Designing a minibinder against a HigA family antidote protein

The target is a bacterial addiction module antidote protein of the HigA family.

Target sequence: MKKLKPVSPGELLLEEFLKPMAISRYRLAKEIEVPAQRIGDIVAGKRGVSADTDLRLCRFFGLSNGYWLRAQAAHDSELAERALGAQLQRIRPWSARPAPLAPRPKNTSLLRLNRHD

Starting binder sequence: SPYSYALKDAEEVKKTKDPEAIKSLIEIAQMLIAAAEKDPTAELVEVLKRYREAAKEVMSAADPEKRRQLEEAIRKMDELIKKYESR

All structures and binding effects here are model predictions, and experiments might show otherwise.

The first variant is Y5A/D9L, in the binder's first helix. Y5 rests against target R27, E31 and F60, and D9 forms a salt bridge with that same arginine. Flagging Y5A/D9L as predicted to bind far more loosely than the starting design, which stays the current lead. No reliable bound arrangement emerges. Losing the ring, the charge or both could be responsible.

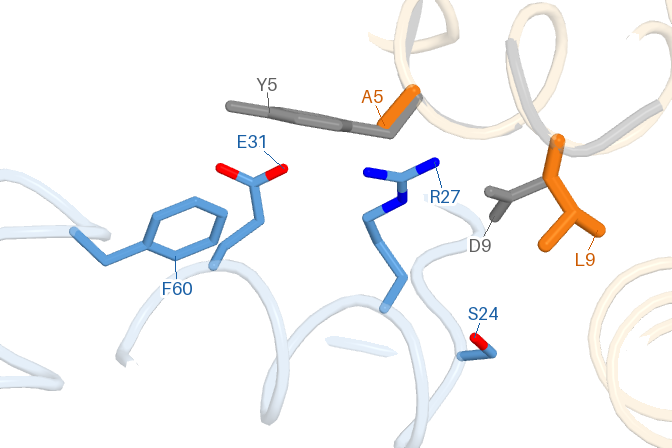
Y5A/D9L near target S24, R27, E31 and F60, with old side chains gray, new ones orange and target residues blue. Each close-up shows one of several predicted models, with close polar atoms joined by dashes; the text counts only contacts that most of the models share.

Y5W/M31D enlarges that ring and replaces a second-helix methionine lying against target L18, K19, A22 and I23. The binder bearing it is predicted to engage the target far less tightly than the current lead. Its placement is uncertain. Tryptophan may be too bulky, or aspartate may suit the largely nonpolar patch poorly.

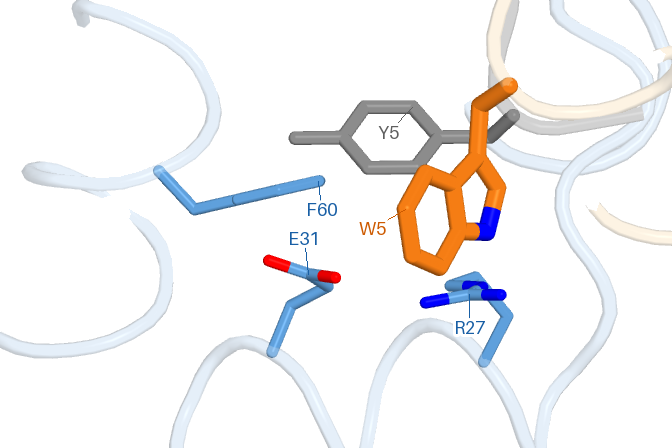
Y5W beside target R27, E31 and F60.

A6F replaces a first-helix alanine that just grazes target A22. The predicted verdict on this variant is a greatly impaired binder. It finds no convincing position on the target, perhaps because there is too little room here for a phenyl ring.

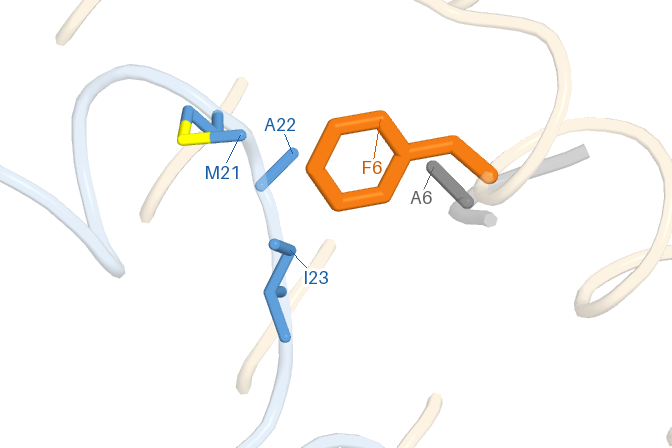
A6F beside target M21, A22 and I23.

E12Y replaces a first-helix glutamate that forms salt bridges with target R27 and K30. Flagging E12Y as looser than the current lead in the prediction. The new contacts cannot be assigned, but a neutral tyrosine probably cannot stand in for an acid between two positive charges.

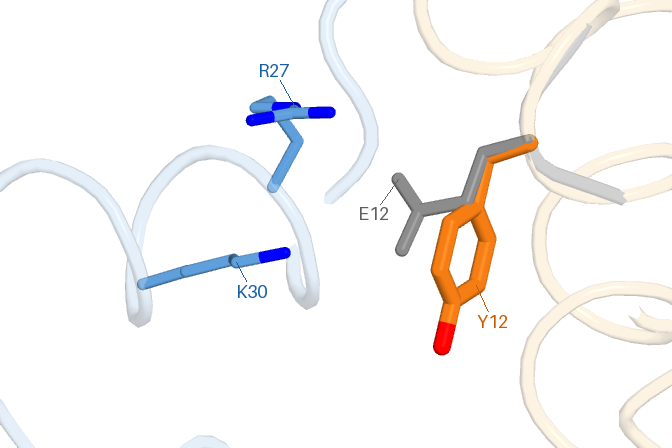
E12Y with target R27 and K30.

Y3A/E27D changes a loop tyrosine that brushes target P20 and A22, and a second-helix glutamate that lies on target S24 and holds target R25 by both side chain and backbone. This binder is expected to engage far less tightly than the current lead. No dependable complex appears. The shorter aspartate may fail to reach the arginine, though the lost ring could also matter.

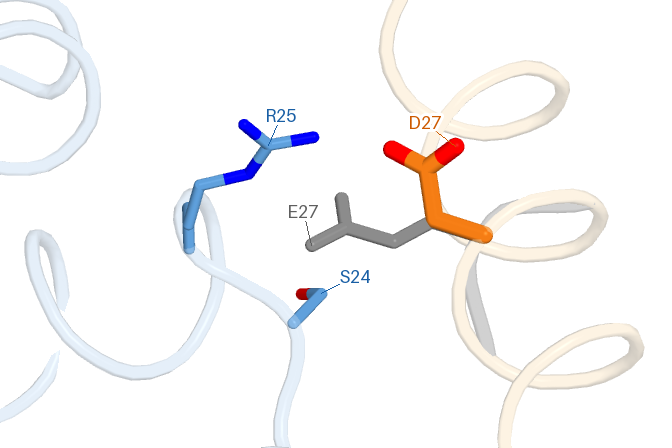
E27D with target S24 and R25.

P2R/Y5V replaces a loop proline that skims target M21, and the tyrosine on target R27, E31 and F60. The computed verdict is an improved binder, and it becomes the current lead. R2 only brushes target P20 and M21, while V5 sits against target I23 and R27. The ring is evidently dispensable in this setting, but neither replacement can take the credit alone.

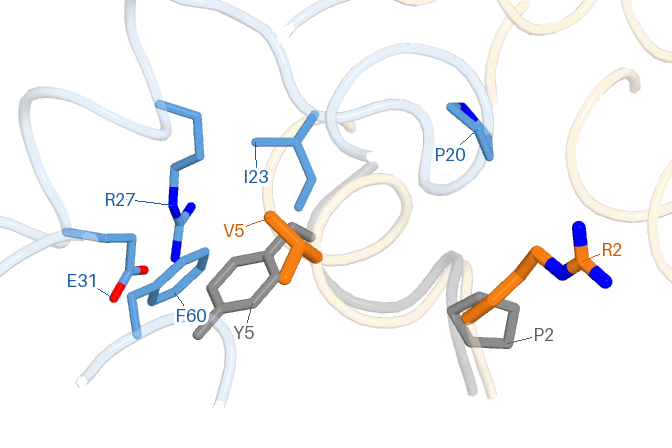
P2R/Y5V among target P20, I23, R27, E31 and F60.

M31D, now alone, replaces the methionine spanning target L18, K19, A22 and I23. Flagging M31D for far looser predicted binding than the current lead. D31 keeps only a faint contact with target K19. Binder I28 gains contact with target I23, while binder E27 comes off target S24. A short, charged side chain probably cannot cover the nonpolar surface that methionine does.

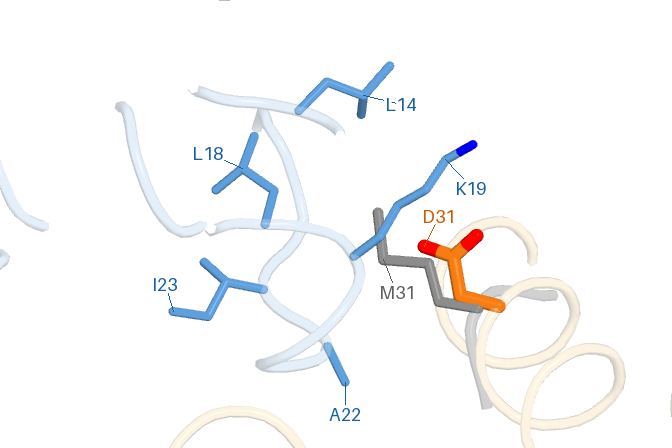
M31D with target L14, L18, K19, A22 and I23.

R2E/E20Q reverses the charge at the edge of target P20 and M21, and neutralizes a second-helix glutamate resting on target Y26. The binder bearing it is modelled as engaging far less tightly than the current lead. It has no well-defined placement, and the modest contacts of the old residues do not explain so large a loss.

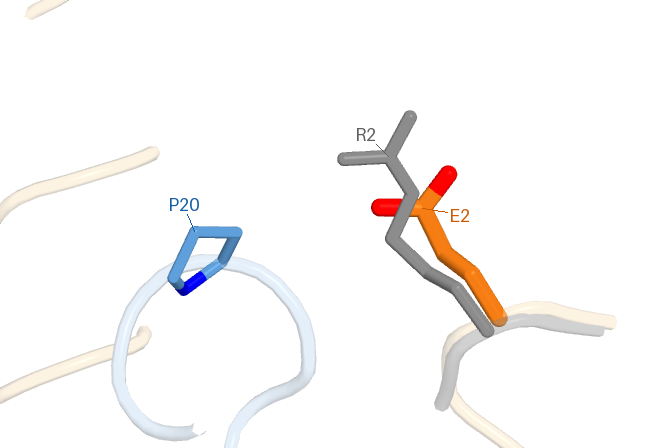
R2E near target P20.

K8Q/E27M replaces a first-helix lysine lying against the like-charged target R27, and the glutamate on target S24 and R25. The predicted verdict is an impaired binder. It docks differently, with M27 against target F17, M21, F61 and L63, and Q8 just reaching target R70. Trading a salt bridge for a greasy side chain may favor this other patch.

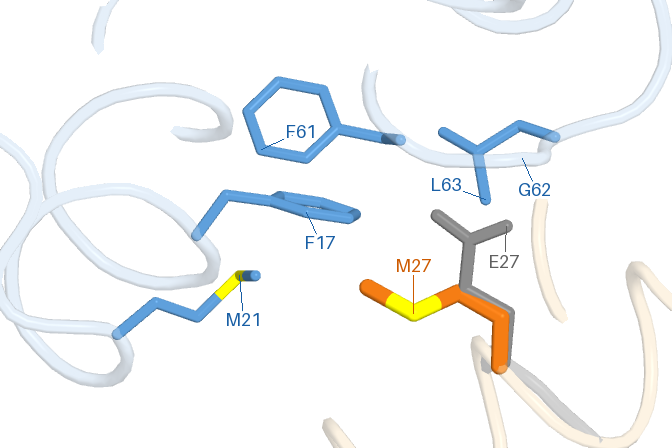
E27M with target F17, M21, F61 and L63.

K8Q/E20W again replaces the lysine beside target R27, this time with the glutamate on target Y26. Flagging K8Q/E20W as expected to bind more loosely than the current lead. Q8 hydrogen-bonds to target R27 and W20 stays against target Y26. Both contacts look reasonable and leave the loss unexplained.

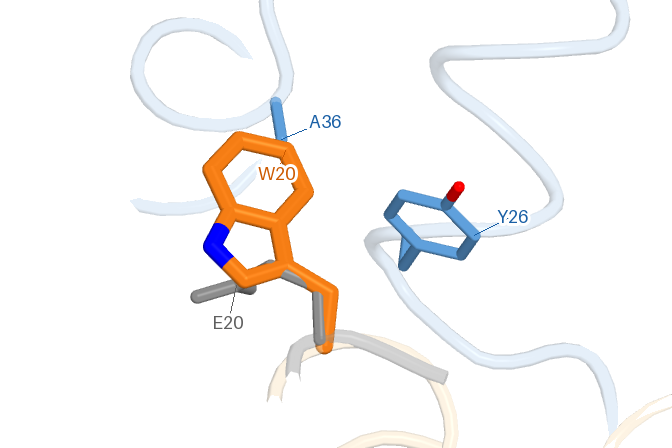
E20W with target Y26 and A36.

D9Y/E20V replaces two acids, one paired with target R27 and the other leaning on target Y26. This binder is predicted to engage far less tightly than the current lead, and no trustworthy arrangement is found. Losing the salt bridge is a plausible cause, as with D9L, although neither replacement is tested alone.

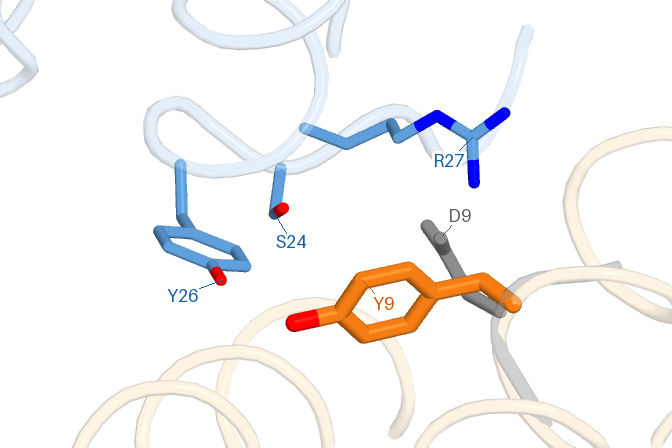
D9Y near target S24, Y26 and R27.

V5Y/I28V restores tyrosine where valine touches target I23 and R27, and trims a second-helix isoleucine on target A22 and S24. The modelled verdict is an improved binder, which becomes the current lead with R2 retained. Y5 keeps the valine's contacts and adds target E31 and F60, while V28 keeps both of the isoleucine's partners. Broader coverage by the ring may help, as may an easier fit for the smaller residue.

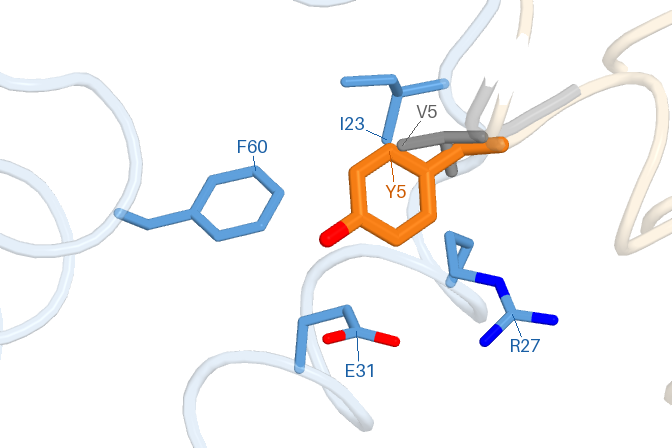
V5Y with target I23, R27, E31 and F60.

D9E/V28W lengthens the acid paired with target R27 and enlarges the valine on target A22 and S24. Flagging D9E/V28W as computed to bind far more loosely than the current lead. The complex is left unresolved. Tryptophan may crowd the target loop, or the longer acid may misalign the salt bridge.

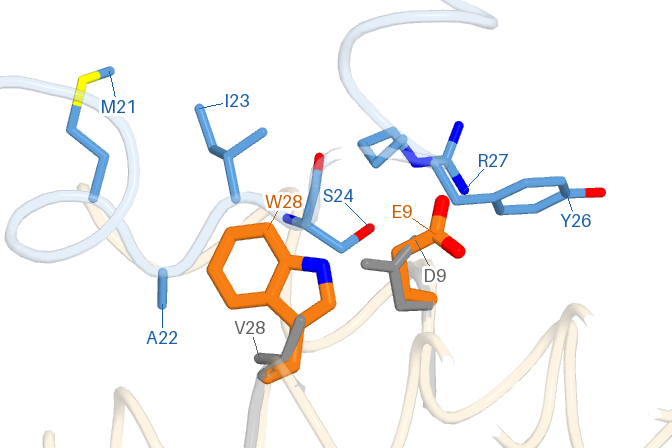
D9E/V28W around target A22, I23, S24, Y26 and R27.

S24A removes the hydroxyl from the binder's own S24, a second-helix residue against target Y26. The binder bearing it is predicted to engage more tightly than the current lead, and takes its place. A24 still meets the ring, and three polar contacts appear elsewhere: binder K8 forms a salt bridge with target E31, and binder D9 and E12 hydrogen-bond to target S24 and Y26, respectively. Alanine favors helices and suits an aromatic neighbor, so it may help both helices settle.

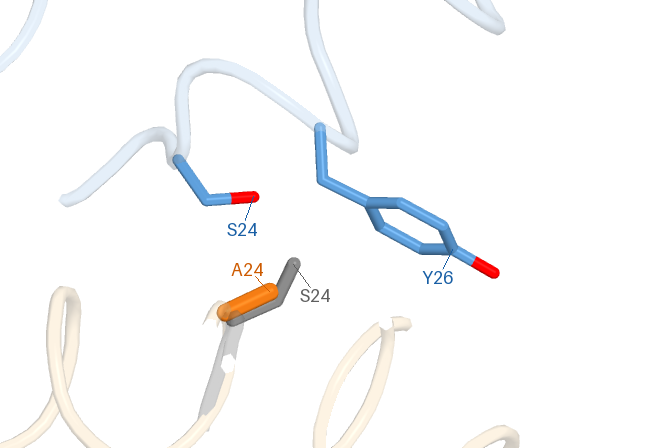
Binder S24A with target S24 and Y26.

E12Y/V28Q replaces the glutamate bonded to target Y26, R27 and K30, and the valine on target A22 and S24. The predicted verdict is a severely impaired binder, with no credible docking. E12Y was already unfavorable alone, and a longer, polar glutamine against the target loop may add to the cost.

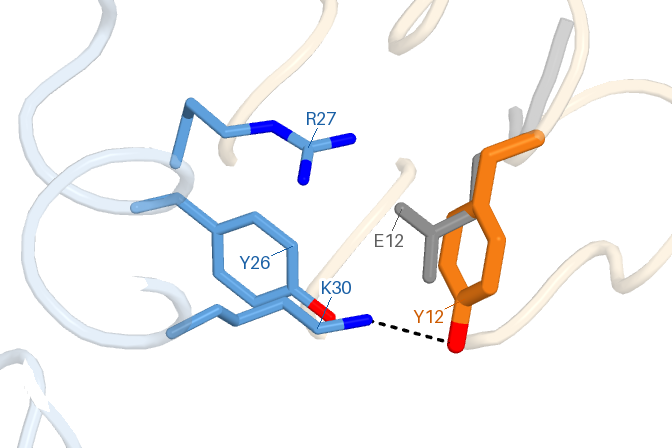
E12Y with target Y26, R27 and K30.

Y3L/M31E replaces the tyrosine now resting on target A22 and the methionine across target L18, K19, A22 and I23. Flagging Y3L/M31E for looser modelled binding than the current lead. The new glutamate keeps only target K19, L3 scarcely reaches target A22, and binder L32 loses that alanine. As with M31D, an acid appears to cover this patch poorly, though Y3L may contribute.

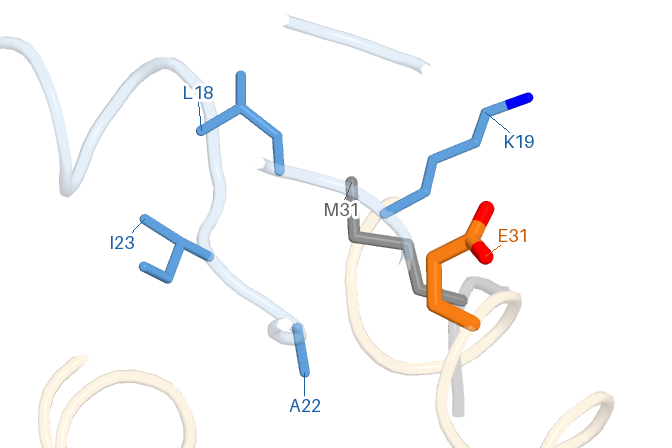
M31E with target L18, K19, A22 and I23.

D18Y replaces a loop aspartate in marginal contact with target Y26. This binder is expected to engage less tightly than the current lead. Y18 makes no lasting target contact, so the interface offers little explanation. The aspartate might instead support the binder's own turn between helices.

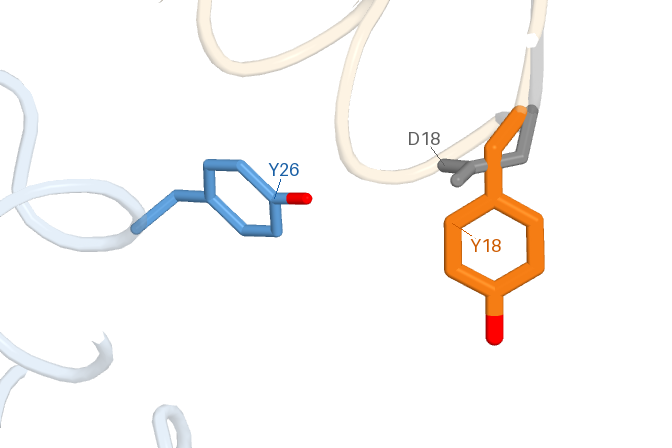
D18Y near target Y26.

K8R/A24Q replaces the lysine that lies along target R27 and pairs with target E31, and the alanine on target Y26. The computed verdict is a greatly impaired binder. R8 loses the packing and salt bridge but stays near the positive target R27. Q24 touches target S24 and Y26, and binder R2 settles on target M21, but the hydrogen bonds from binder D9 and E12 disappear. Extra bulk at position 24 and uncompensated repulsion at position 8 are both plausible causes.

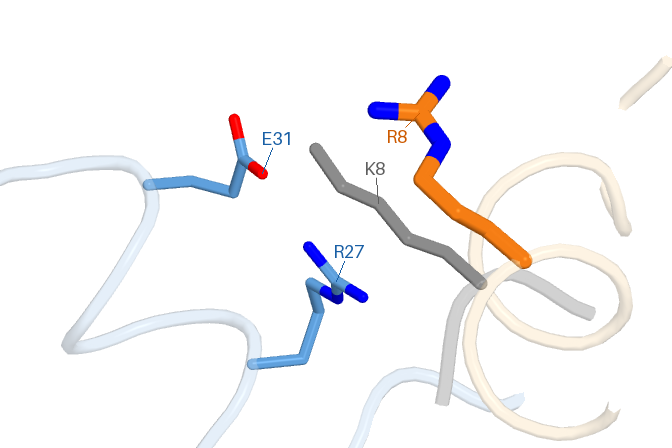
K8R with target R27 and E31.

M59L replaces a third-helix methionine with no persistent target contact. Flagging M59L as about indistinguishable from the current lead in predicted binding, and the replacement is not kept. L59 also stays clear of the target, which probably explains the lack of effect.

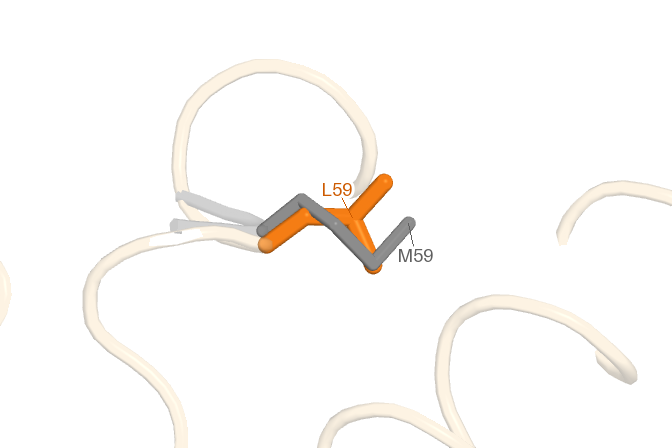
M59L, with no target residue near enough to draw.

The best design overall carries P2R/S24A/I28V, with Y5 restored. It is predicted to bind far better than the starting design, through a confidently modelled interface.

Final binder sequence: SRYSYALKDAEEVKKTKDPEAIKALIEVAQMLIAAAEKDPTAELVEVLKRYREAAKEVMSAADPEKRRQLEEAIRKMDELIKKYESR

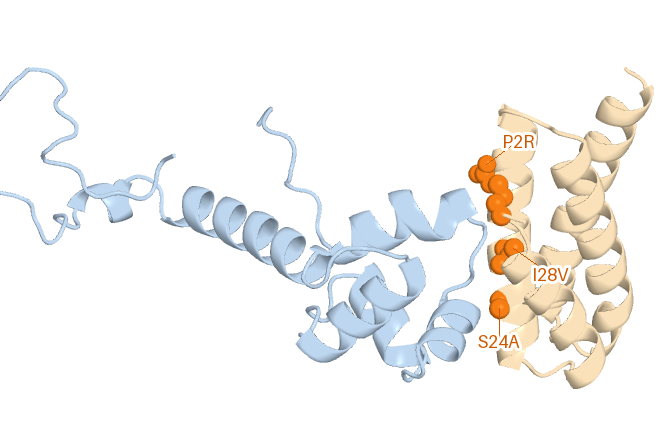
The whole final complex, with the target pale blue, the binder pale orange and side chains that differ from the start as orange spheres.

Against this target, the predictions favor a binder whose first two helices combine acids with close nonpolar packing. Binder D9 and E12 meet target R27, E12 also reaches target K30, and binder E27 holds target R25. Binder M31 supplies a long nonpolar side chain across target L18, K19, A22 and I23, with binder Y3 and L32 also on that alanine. Binder Y5 spans target I23, R27, E31 and F60, although valine is workable there. Binder K8 pairs with target E31 and binder E20 rests on target Y26, and both seem best retained, though each is only changed alongside another replacement.

Where the chains come closest, the predictions favor small side chains: alanine at binder positions 6 and 24, and valine or isoleucine at 28. They disfavor an acid at binder position 31, phenylalanine at 6 and tyrosine at 12 or 18. On the less certain evidence of paired replacements, they also disfavor long or bulky residues at 24 and 28, and changes to the length or charge of the acids at 9 and 27.